# Shaping an antibody interface against a RelE/ParE family toxin

The target is a type II toxin-antitoxin system RelE/ParE family toxin from Bacteroides.

Target sequence: MARLKIVWTETATIVLRRILTFYRVRNGNSKYSRSIYTMINDVLKLVAKYPYIYKATSVPNIRVFHCDYFKVYYRVLEEYILVEAIFDTRQDPDKAPF

Starting antibody Fv, with the heavy and light chains each numbered sequentially: VH: EVQLVQSGAEVKKPGSSVKVSCKASGGSFSDSLLSWVRQAPGQGLEWMGAIAPDIGIINYAQKFQGRVTITADESTSTAYMELSSLRSEDTAVYYCARFHLSRSGLAYWGQGTLVTVSS VL: NFMLTQPHSVSESPGKTVTISCTRSSGSIDYHYVQWYQQRPGSAPTTVIYEDNKRPSGVPDRFSGSIDSSSNSASLTISGLKTEDEADYYCQSQSNSPAGGVFGGGTKLTVL

This is the structural model for those sequences.
């Protein structure tokens, strides 16, 4: 199977940066932020080749994986994977994007 | 269809290492998602780690981190699991399993390799 | 990290129905697909359920899988039990990392 390109929405990019910055500042070091960043990107490498390996959502072509406390929502498109949203599962579930 | 053939049984002394092979035939090895799972006598299945050779991703279970090394050789379509600093409780049947790439969790298993650790 | 707890053994008569539970200790059972594997003595495991409730080709429709969010558990149900169903059964939940997973402790099914 060919690998799909990974593309991030502006919204998902901003949310990821906020998450990484929050833990870097709170912890006084980058250890956790690097760990989460690495974990998300490693899963996305798998998703790029195997788009349907993680759970479907009720929204067509949107799938979700979990890294630590974070849900990462992605859309499977013909030629790329679109990272749509990141949601912290410790927040109000009514604010979840999907 | 993909078949997985593992190396033969081994008897090892405590403190040594073992390297079990898993040769895939049929299908593309580069598209493989392979796990190693062991089963001690009379016990359940225990996941050790996994490799996606084409992507270069390797994961280890926390219990085995530092003792297990999983590798793959695309030229021979063979995956390897090496376990170091062997103890008697490492006596088990070691399985490789290949996962279907679009039917998540559907796995095809090798025949198993018995590793006996005794003095 | 988490554990998957299964009953050690279950038994039932031919023709009857058995349900094997698989309870997740932490995190939501809903977040990751659950698989079920059958292992007969002396044999490698084989898949009987994947993606929570789907059957591989060749697995009879009397095998079914389900998820119960309220009890944080998965179940394997085998109806119309046959003596050939006597085996060990393992649940597995995929992990957050690529290609990772956790197995339940296993359940010995005896068909009397």
């Amino acid at each position: 199977m060919a690998r799909l390109k990974i593309v991030w929405t502006e919204t998902a990019t901003i949310v990821l940066r906020r998450i990484l910055t929050f833990y870097r500042v709170r912890n006084g070091n980058s250890k956790y932020s690097r760990s989460i960043y690495t974990m998300i990107n490693d899963v996305l490498k798998l998703v790029a080749k195997y788009p349907y390996i993680y759970k479907a959502t009720s929204v067509p072509n949107i799938r979700v994986f979990h890294c630590d406390y974070f849900k990462v929502y992605y859309r499977v498109l013909e030629e790329y994977i679109l990272v749509e949203a990141i949601f912290d599962t410790r927040q109000d579930p009514d604010k979840a994007p999907f | 269809e993909v078949q997985l053939v593992q190396s033969g049984a081994e008897v090892k002394k405590p403190g040594s290492s073992v390297k079990v092979s898993c040769k895939a035939s049929g299908g593309s090895f580069s598209d493989s998602l392979l796990s190693w799972v062991r089963q001690a006598p009379g016990q359940g299945l225990e996941w050790m780690g996994a490799i996606a050779p084409d992507i270069g991703i390797i994961n280890y279970a926390q219990k085995f981190q530092g003792r297990v090394t999983i590798t793959a050789d695309e030229s021979t379509s063979t995956a390897y699991m090496e376990l170091s600093s062997l103890r008697s409780e490492d006596t088990a049947v070691y399985y490789c399993a290949r996962f279907h790439l679009s039917r998540s969790g559907l796995a095809y298993w090798g025949q198993g390799t018995l590793v006996t650790v005794s003095s | 990290n988490f554990m998957l707890t299964q009953p050690h053994s279950v038994s039932e008569s031919p023709g009857k129905t058995v349900t094997i539970s698989c309870t997740r200790s932490s995190g939501s059972i809903d977040y990751h697909y659950v698989q079920w594997y059958q292992q007969r003595p002396g044999s490698a495991p084989t898949t009987v359920i994947y993606e929570d409730n789907k059957r591989p080709s060749g697995v009879p429709d009397r095998f079914s899988g389900s998820i119960d969010s309220s009890s944080n558990s998965a179940s394997l149900t085998i109806s119309g039990l046959k003596t050939e169903d006597e085996a060990d059964y393992y649940c597995q939940s995929q992990s957050n990392s690529p290609a990772g997973g956790v197995f339940g402790g296993g359940t010995k099914l005896t068909v009397l």

All structures and binding outcomes described here are computed predictions, and none comes from an experiment.

## Heavy CDR-H2 and light CDR-L3

The first design combines heavy D54Q + light N96R, and predicted affinity falls far below that of the starting antibody. Originally, heavy Asp54 in CDR-H2 forms a salt bridge with target Lys49, while light Asn96 in CDR-L3 rests against target His66 and Cys67. Glutamine removes a negative charge, and arginine adds bulk and a positive one. The altered antibody cannot be placed reliably on the target, and either replacement could be responsible. The start remains the incumbent, the best design so far.

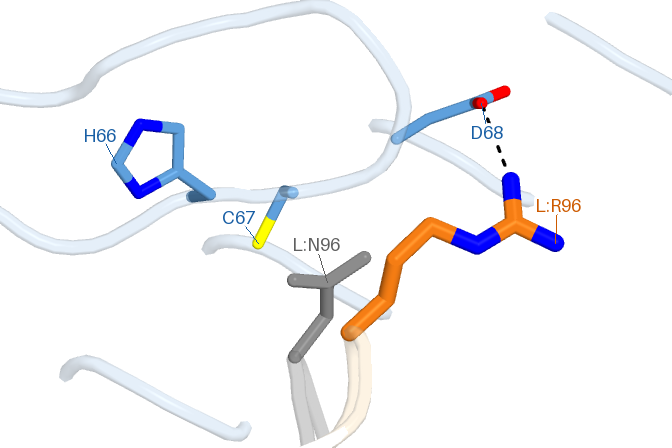
Light N96R is shown near target His66, Cys67 and Asp68, with the old side chain gray, the new one orange and target residues blue. Throughout, dashed lines are the polar contacts of just the one model drawn; the text goes by what most predictions agree on, which may be fewer bonds.

Heavy D54E leaves predicted affinity about level. Glutamate keeps the salt bridge to target Lys49, and its backbone makes a hydrogen bond to target Arg3. The site appears to tolerate an extra methylene when the charge is preserved, but there is no clear gain, so aspartate stays.

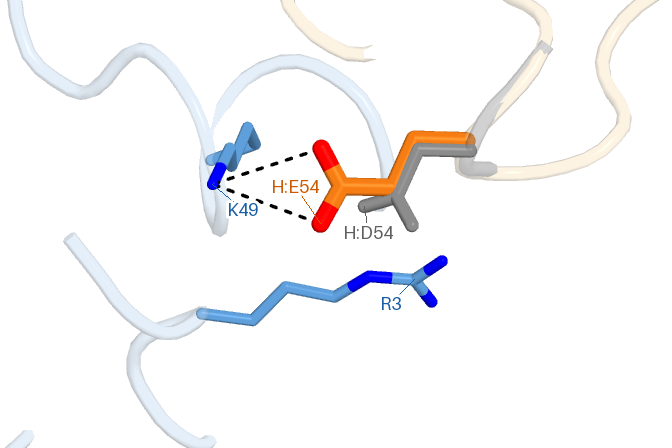
Heavy D54E is shown with target Arg3 and Lys49.

## Light CDR-L1 and the target's Lys55 and His66

For light Y31F + Y33D, the predicted effect is negative. Light Phe31 lies against target His66 and Lys71, as the tyrosine does. Light Asp33 gains a salt bridge to target Lys55 but gives up the ring's contact with target Tyr54, and light Pro98 loses touch with target Asp42. A new charge pair may be poor compensation for aromatic packing, although the two replacements are not tested separately. Neither is kept.

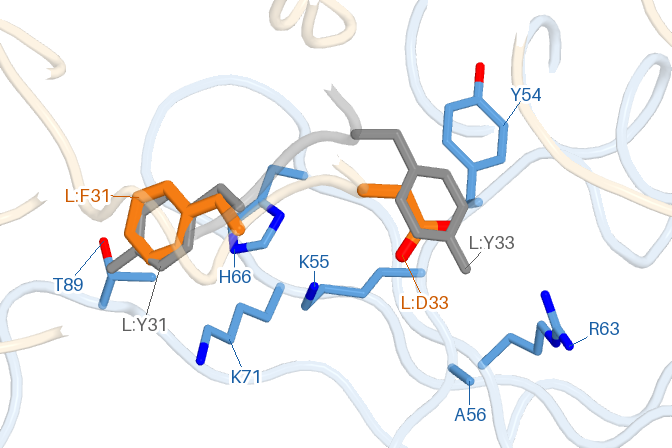
Light Y31F + Y33D is shown among target residues including Tyr54, Lys55, His66 and Lys71.

Light D30P + Y31R is expected to reduce affinity sharply. Proline retains the backbone hydrogen bond from light position 30 to target Lys55. Light Arg31 still meets target His66 but no longer Lys71, and light Pro98 again parts from target Asp42. Removing an acid and adding a base near two target lysines is plausibly unfavorable, and proline may also constrain the loop. The incumbent stands.

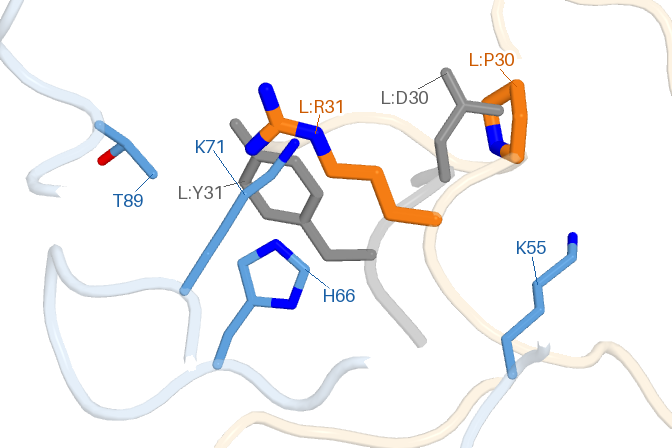
Light D30P + Y31R appears beside target Lys55, His66, Lys71 and Thr89.

With light H32N, predicted affinity hardly moves. The histidine sits against target His66, whereas the smaller asparagine only grazes target Tyr54 and Lys55. Heavy Ile57 also loses its contacts with target Asp42 and Lys45. These interactions seem dispensable here, but without an improvement the histidine is retained.

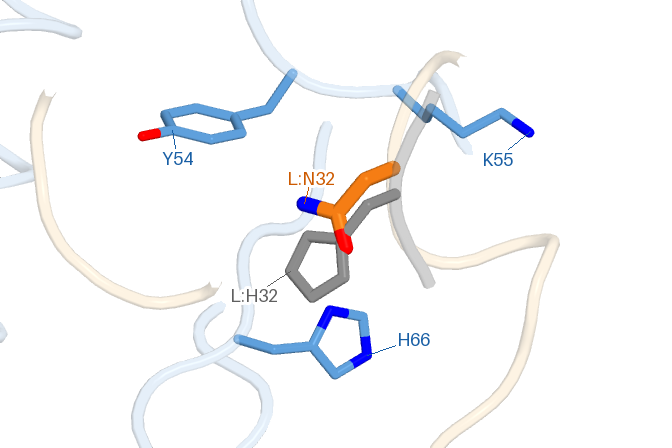
Light H32N is drawn with target Tyr54, Lys55 and His66.

Light Y33R has a strongly negative predicted effect and is dropped. The tyrosine lies against target Tyr54 and Lys55, while the arginine variant yields no dependable model of the complex. Losing the ring and bringing a positive charge near that lysine are both plausible costs. Together with the design containing Y33D, this suggests that the tyrosine's packing matters.

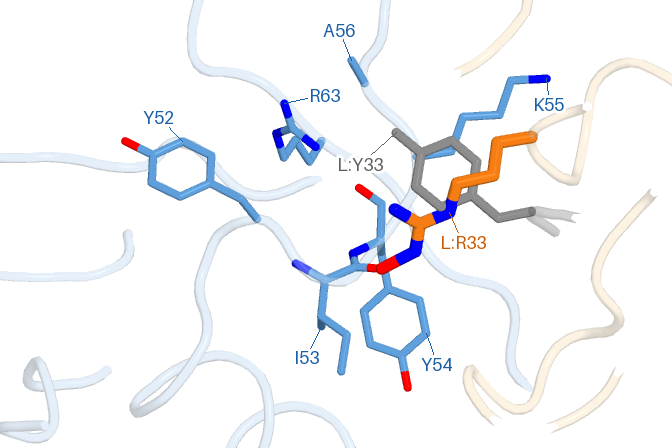
Light Y33R is shown with target Tyr52 through Ala56 and Arg63.

## Around the target's Lys49 and Lys71

Predicted affinity falls steeply with heavy D54W. Tryptophan cannot reproduce the aspartate's salt bridge to target Lys49, and it needs much more room. The binding geometry is too uncertain to assign new contacts, and the design is set aside. Across the glutamine, glutamate and tryptophan designs, only the one that keeps an acid holds its ground, which points to charge as the requirement.

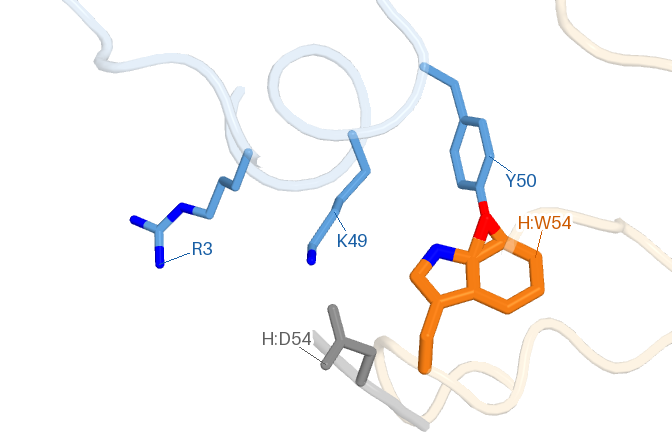
Heavy D54W is shown beside target Arg3, Lys49 and Tyr50.

Predicted affinity rises with light Y31D + N53K. Light Asp31 preserves the contact with target His66 and exchanges the tyrosine's packing against target Lys71 for a salt bridge. Light position 53, in CDR-L2, has no persistent target contact before or after. Elsewhere, heavy Leu101 gains target Leu46, while heavy Asp31 loses its salt bridge to target Lys49, heavy Ile57 leaves target Lys45, and light Pro98 leaves target Asp42.

The new charge pair is an appealing explanation, consistent with the poor showing of the design carrying light Arg31, but an indirect contribution from light Lys53 cannot be excluded. Both replacements enter the new incumbent.

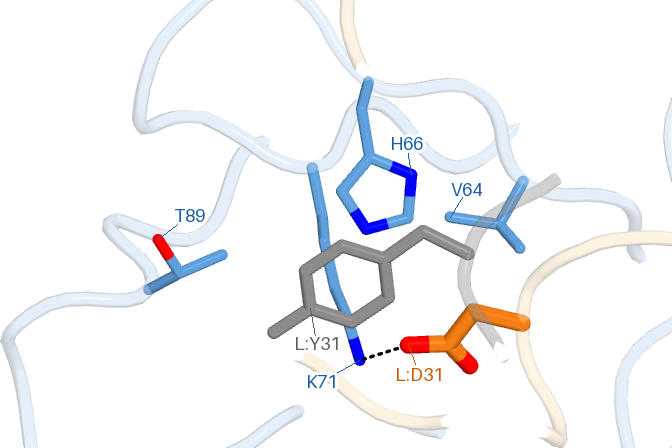
Light Y31D is drawn with target Val64, His66, Lys71 and Thr89.

## The heavy loops and light CDR-L3, from target Leu46 to Tyr54

Heavy L101K, in CDR-H3, is expected to enhance affinity and is carried forward. Leucine lies against target Leu46 and Tyr50, whereas the longer, flexible lysine reaches target Met1. Heavy Asp31 also gains a hydrogen bond to the backbone of target Met1, along with packing against that residue and target Lys49. The benefit may therefore come from how the neighboring loop settles on the target, since the lysine shows no salt bridge of its own.

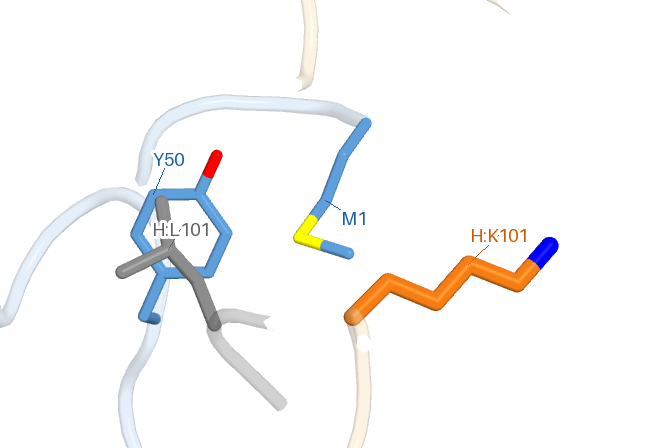
Heavy L101K is shown with target Met1 and Tyr50, with the earlier binder superimposed on the new pose.

The predicted effect of heavy K101T + light H32Y is roughly neutral. Heavy Thr101 contacts target Tyr50 in place of Met1. Light Tyr32 keeps the contact with target His66, adds a hydrogen bond to its backbone, and reaches target Tyr54. Heavy Ile58 and light Pro98 pick up target Leu46, but heavy Asp31 loses its packing against target Lys49. Heavy Leu33 trades target Leu46 and a hydrogen bond to Tyr50 for contact with Ile53. Gains and losses may cancel, and the incumbent is unchanged.

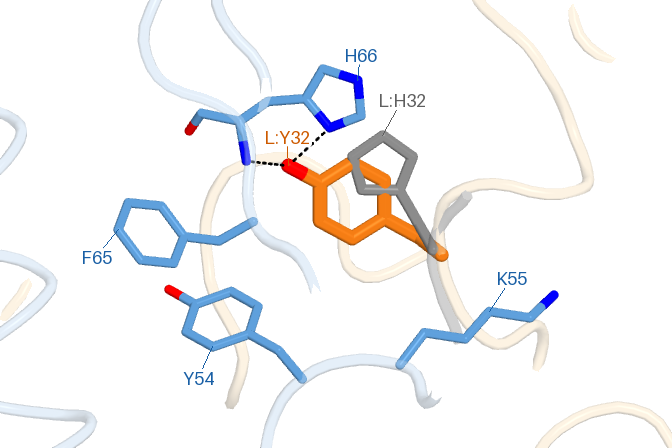
Light H32Y appears with target Tyr54, Lys55, Phe65 and His66.

For heavy I55V + light Q94L, the predicted effect is positive. In CDR-H2, heavy Ile55 touches target Arg3, Lys45 and Leu46, while the shorter valine settles against target Lys49. In CDR-L3, light Gln94 hydrogen-bonds to the backbone of target Ile53 and touches Tyr54. Leucine gives up that bond and packs against both residues. A nonpolar side chain should suit this aliphatic and aromatic patch, though the share owed to each replacement is unknown. The pair joins the incumbent.

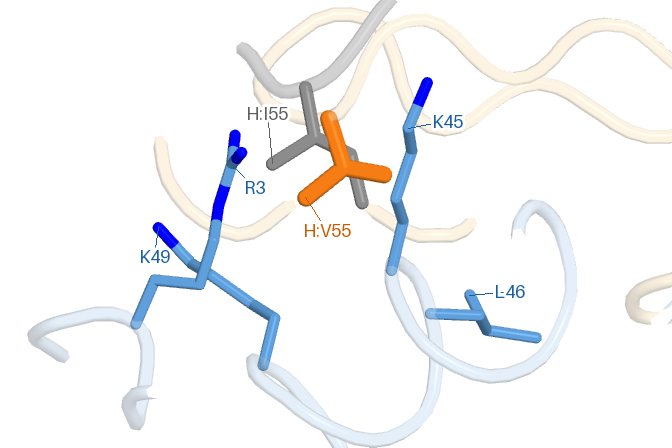
Heavy I55V is shown with target Arg3, Lys45, Leu46 and Lys49.

Heavy S28T + K101T is expected to reduce affinity. Heavy position 28, in CDR-H1, makes no lasting target contact with either side chain. In this incumbent, heavy Lys101 only brushes target Tyr50, and threonine sits more firmly against it. New contacts appear, including a hydrogen bond from light Asp31 to target His66. However, heavy Ser32 loses its backbone hydrogen bond to target Tyr50, and heavy Leu33 and Phe99 disengage from target Leu46 and Ile53, respectively. Those losses may outweigh the gains, and the pair is not adopted.

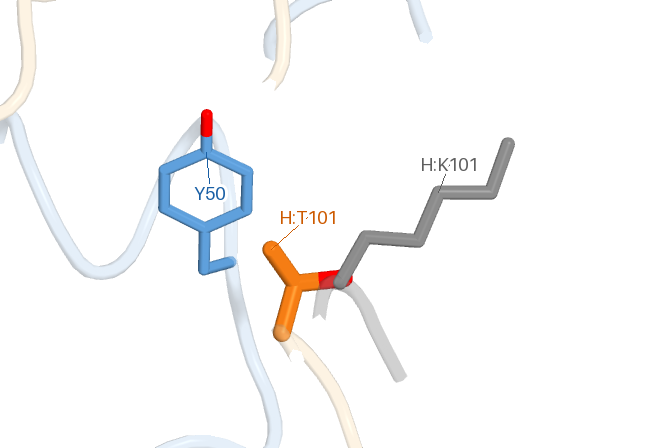
Heavy K101T is drawn beside target Tyr50.

With light S95E, predicted affinity falls. The serine has no stable target contact, and glutamate only skims target Tyr54. Neighboring light Asn96 gains hydrogen bonds with target Tyr54 and His66, while light Pro98 loses target Val43. These contacts do not readily explain the decline. Serine stays.

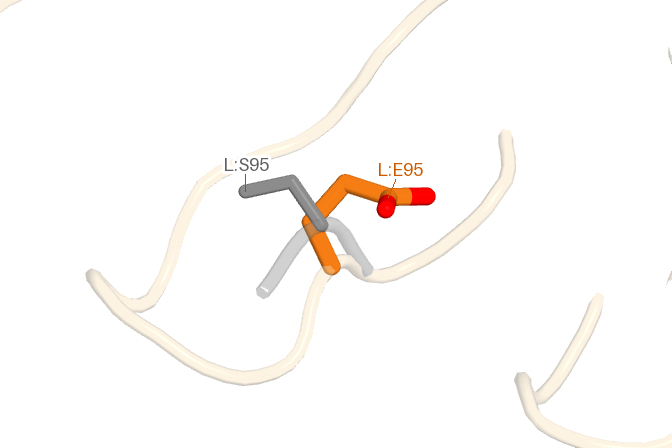
Light S95E is shown with no target residue near enough to draw.

On its own, heavy K101T has a negative predicted effect. Threonine again makes fuller contact with target Tyr50 than lysine does, and heavy Val55 gains target Leu46. Yet the backbones of heavy Asp31 and Ser32 lose their hydrogen bonds to target Tyr50, and heavy Leu33 loses target Leu46. This design isolates the threonine as unfavorable in this background, perhaps because it disturbs the seating of CDR-H1. Lysine is retained.

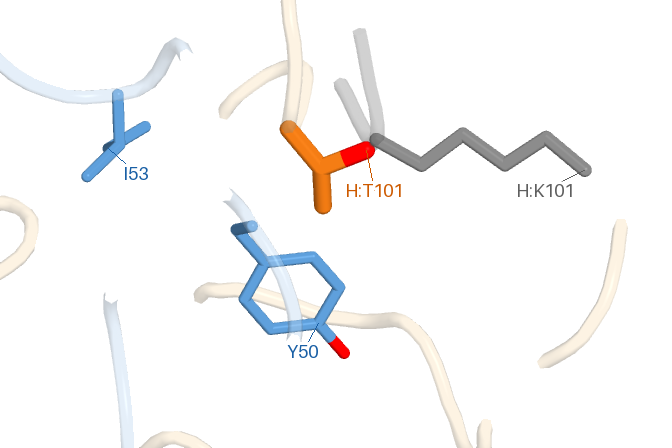
Heavy K101T is shown with target Tyr50 and Ile53.

## Light CDR-L3 and the helix at target Val43

Predicted affinity falls for heavy K101T + light P98L. Here threonine, like lysine, makes only glancing contact with target Tyr50. Light Leu98 keeps the proline's contact with target Val43 and extends to Asp42. Since K101T is unfavorable alone, the decline need not come from the leucine, but its added reach does not rescue the design. Neither replacement is kept.

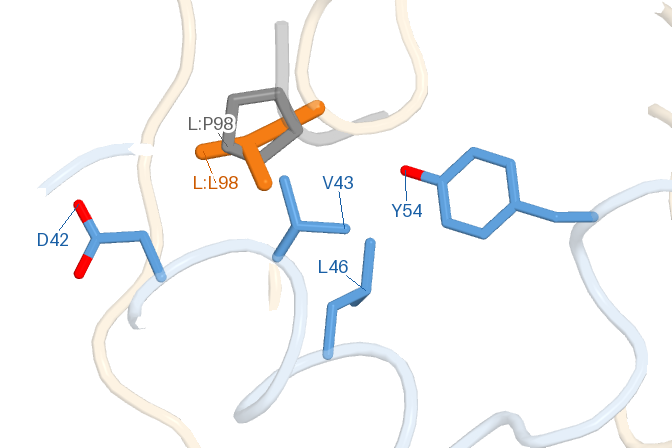
Light P98L is shown with target Asp42, Val43, Leu46 and Tyr54.

Light H32Y + P98L is expected to leave affinity essentially unchanged. Light Tyr32 rests against target His66 as histidine does, and light Leu98 again spans target Asp42 and Val43. Light Ser97 gains contacts with target Val43 and Tyr54, but heavy Ser104 loses its hold on target Ile53, and light Asp31 loses its salt bridge to target Lys71. The larger side chains seem to redistribute interactions without a net benefit, so the incumbent remains.

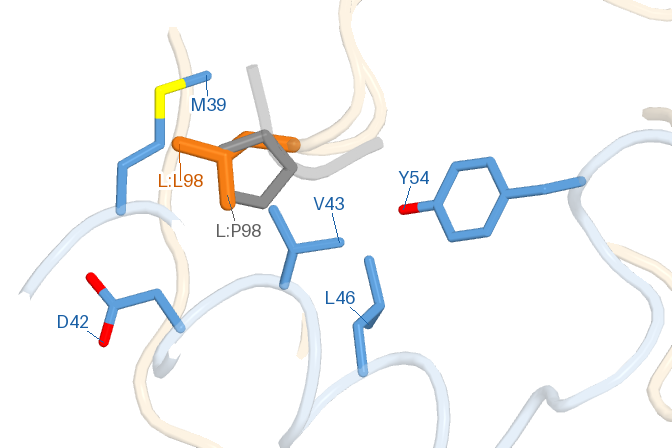
Light P98L is drawn with target Met39, Asp42, Val43, Leu46 and Tyr54.

## Heavy CDR-H1 and the target's N-terminus

Heavy D31F is expected to reduce affinity greatly and is rejected. Aspartate forms a salt bridge with target Lys49 and a hydrogen bond to the backbone of target Met1. Phenylalanine can make neither, and keeps only the bond from its own backbone to target Tyr50. The losses spread: heavy Leu33 leaves target Leu46, and both heavy Phe99 and light Leu94 leave target Ile53. The acid probably helps position the surrounding hydrophobic contacts.

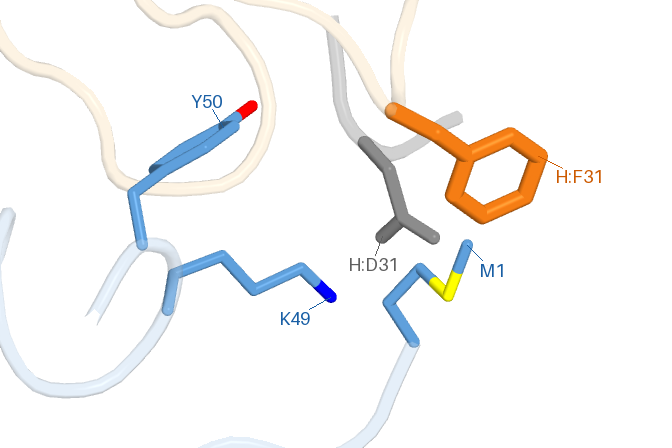
Heavy D31F is shown with target Met1, Lys49 and Tyr50.

## The interface as a whole

The best design overall carries heavy I55V + L101K and light Y31D + N53K + Q94L. Its predicted affinity is far above that of the start, and its interface is modelled with confidence.

Final sequence: VH: EVQLVQSGAEVKKPGSSVKVSCKASGGSFSDSLLSWVRQAPGQGLEWMGAIAPDVGIINYAQKFQGRVTITADESTSTAYMELSSLRSEDTAVYYCARFHKSRSGLAYWGQGTLVTVSS VL: NFMLTQPHSVSESPGKTVTISCTRSSGSIDDHYVQWYQQRPGSAPTTVIYEDKKRPSGVPDRFSGSIDSSSNSASLTISGLKTEDEADYYCQSLSNSPAGGVFGGGTKLTVL

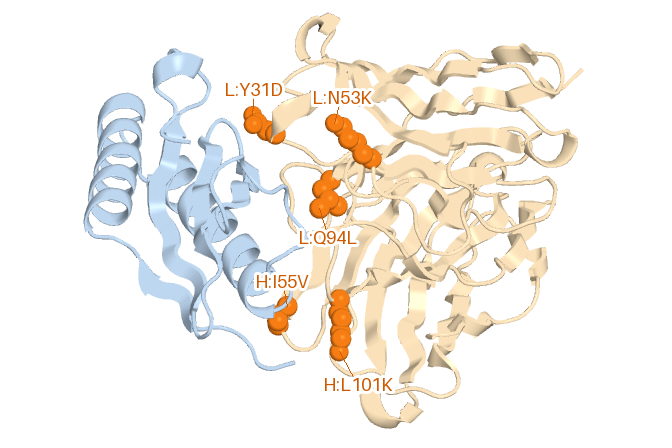
The whole final complex is shown with the target pale blue, the binder pale orange and side chains that differ from the start as orange spheres.

The predictions favor acidic side chains facing this target's lysines. Heavy Asp31 and Asp54 pair with target Lys49, with glutamate tolerated at heavy position 54. Light Asp31 pairs with target Lys71, and light Asp52, which is never varied, with target Lys55.

They also favor aromatic and nonpolar packing alongside these charge pairs. Light Tyr33 covers target Tyr54 and Lys55, and light Leu94 meets target Ile53 and Tyr54. Heavy Phe99 and Ser104 engage target Ile53, heavy Leu33 and Ile57 meet target Leu46, and heavy Val55 lies against target Lys49. The support for light Asp31, light Leu94 and heavy Val55 comes from paired replacements, so their individual value is less certain. The backbone of heavy residues 31 to 33 hydrogen-bonds to target Tyr50, and at nearby heavy position 101 lysine is preferred to leucine or threonine despite making little direct contact.

The predictions argue against bulky aromatics in place of the heavy-chain acids, charged residues at light position 33, glutamate at light position 95, and probably added positive charge in CDR-L1. Light positions 32 and 98 look more permissive, though no design that alters them improves predicted affinity. An extra local contact appears to offer little when it costs the salt bridges, backbone hydrogen bonds or packing around it.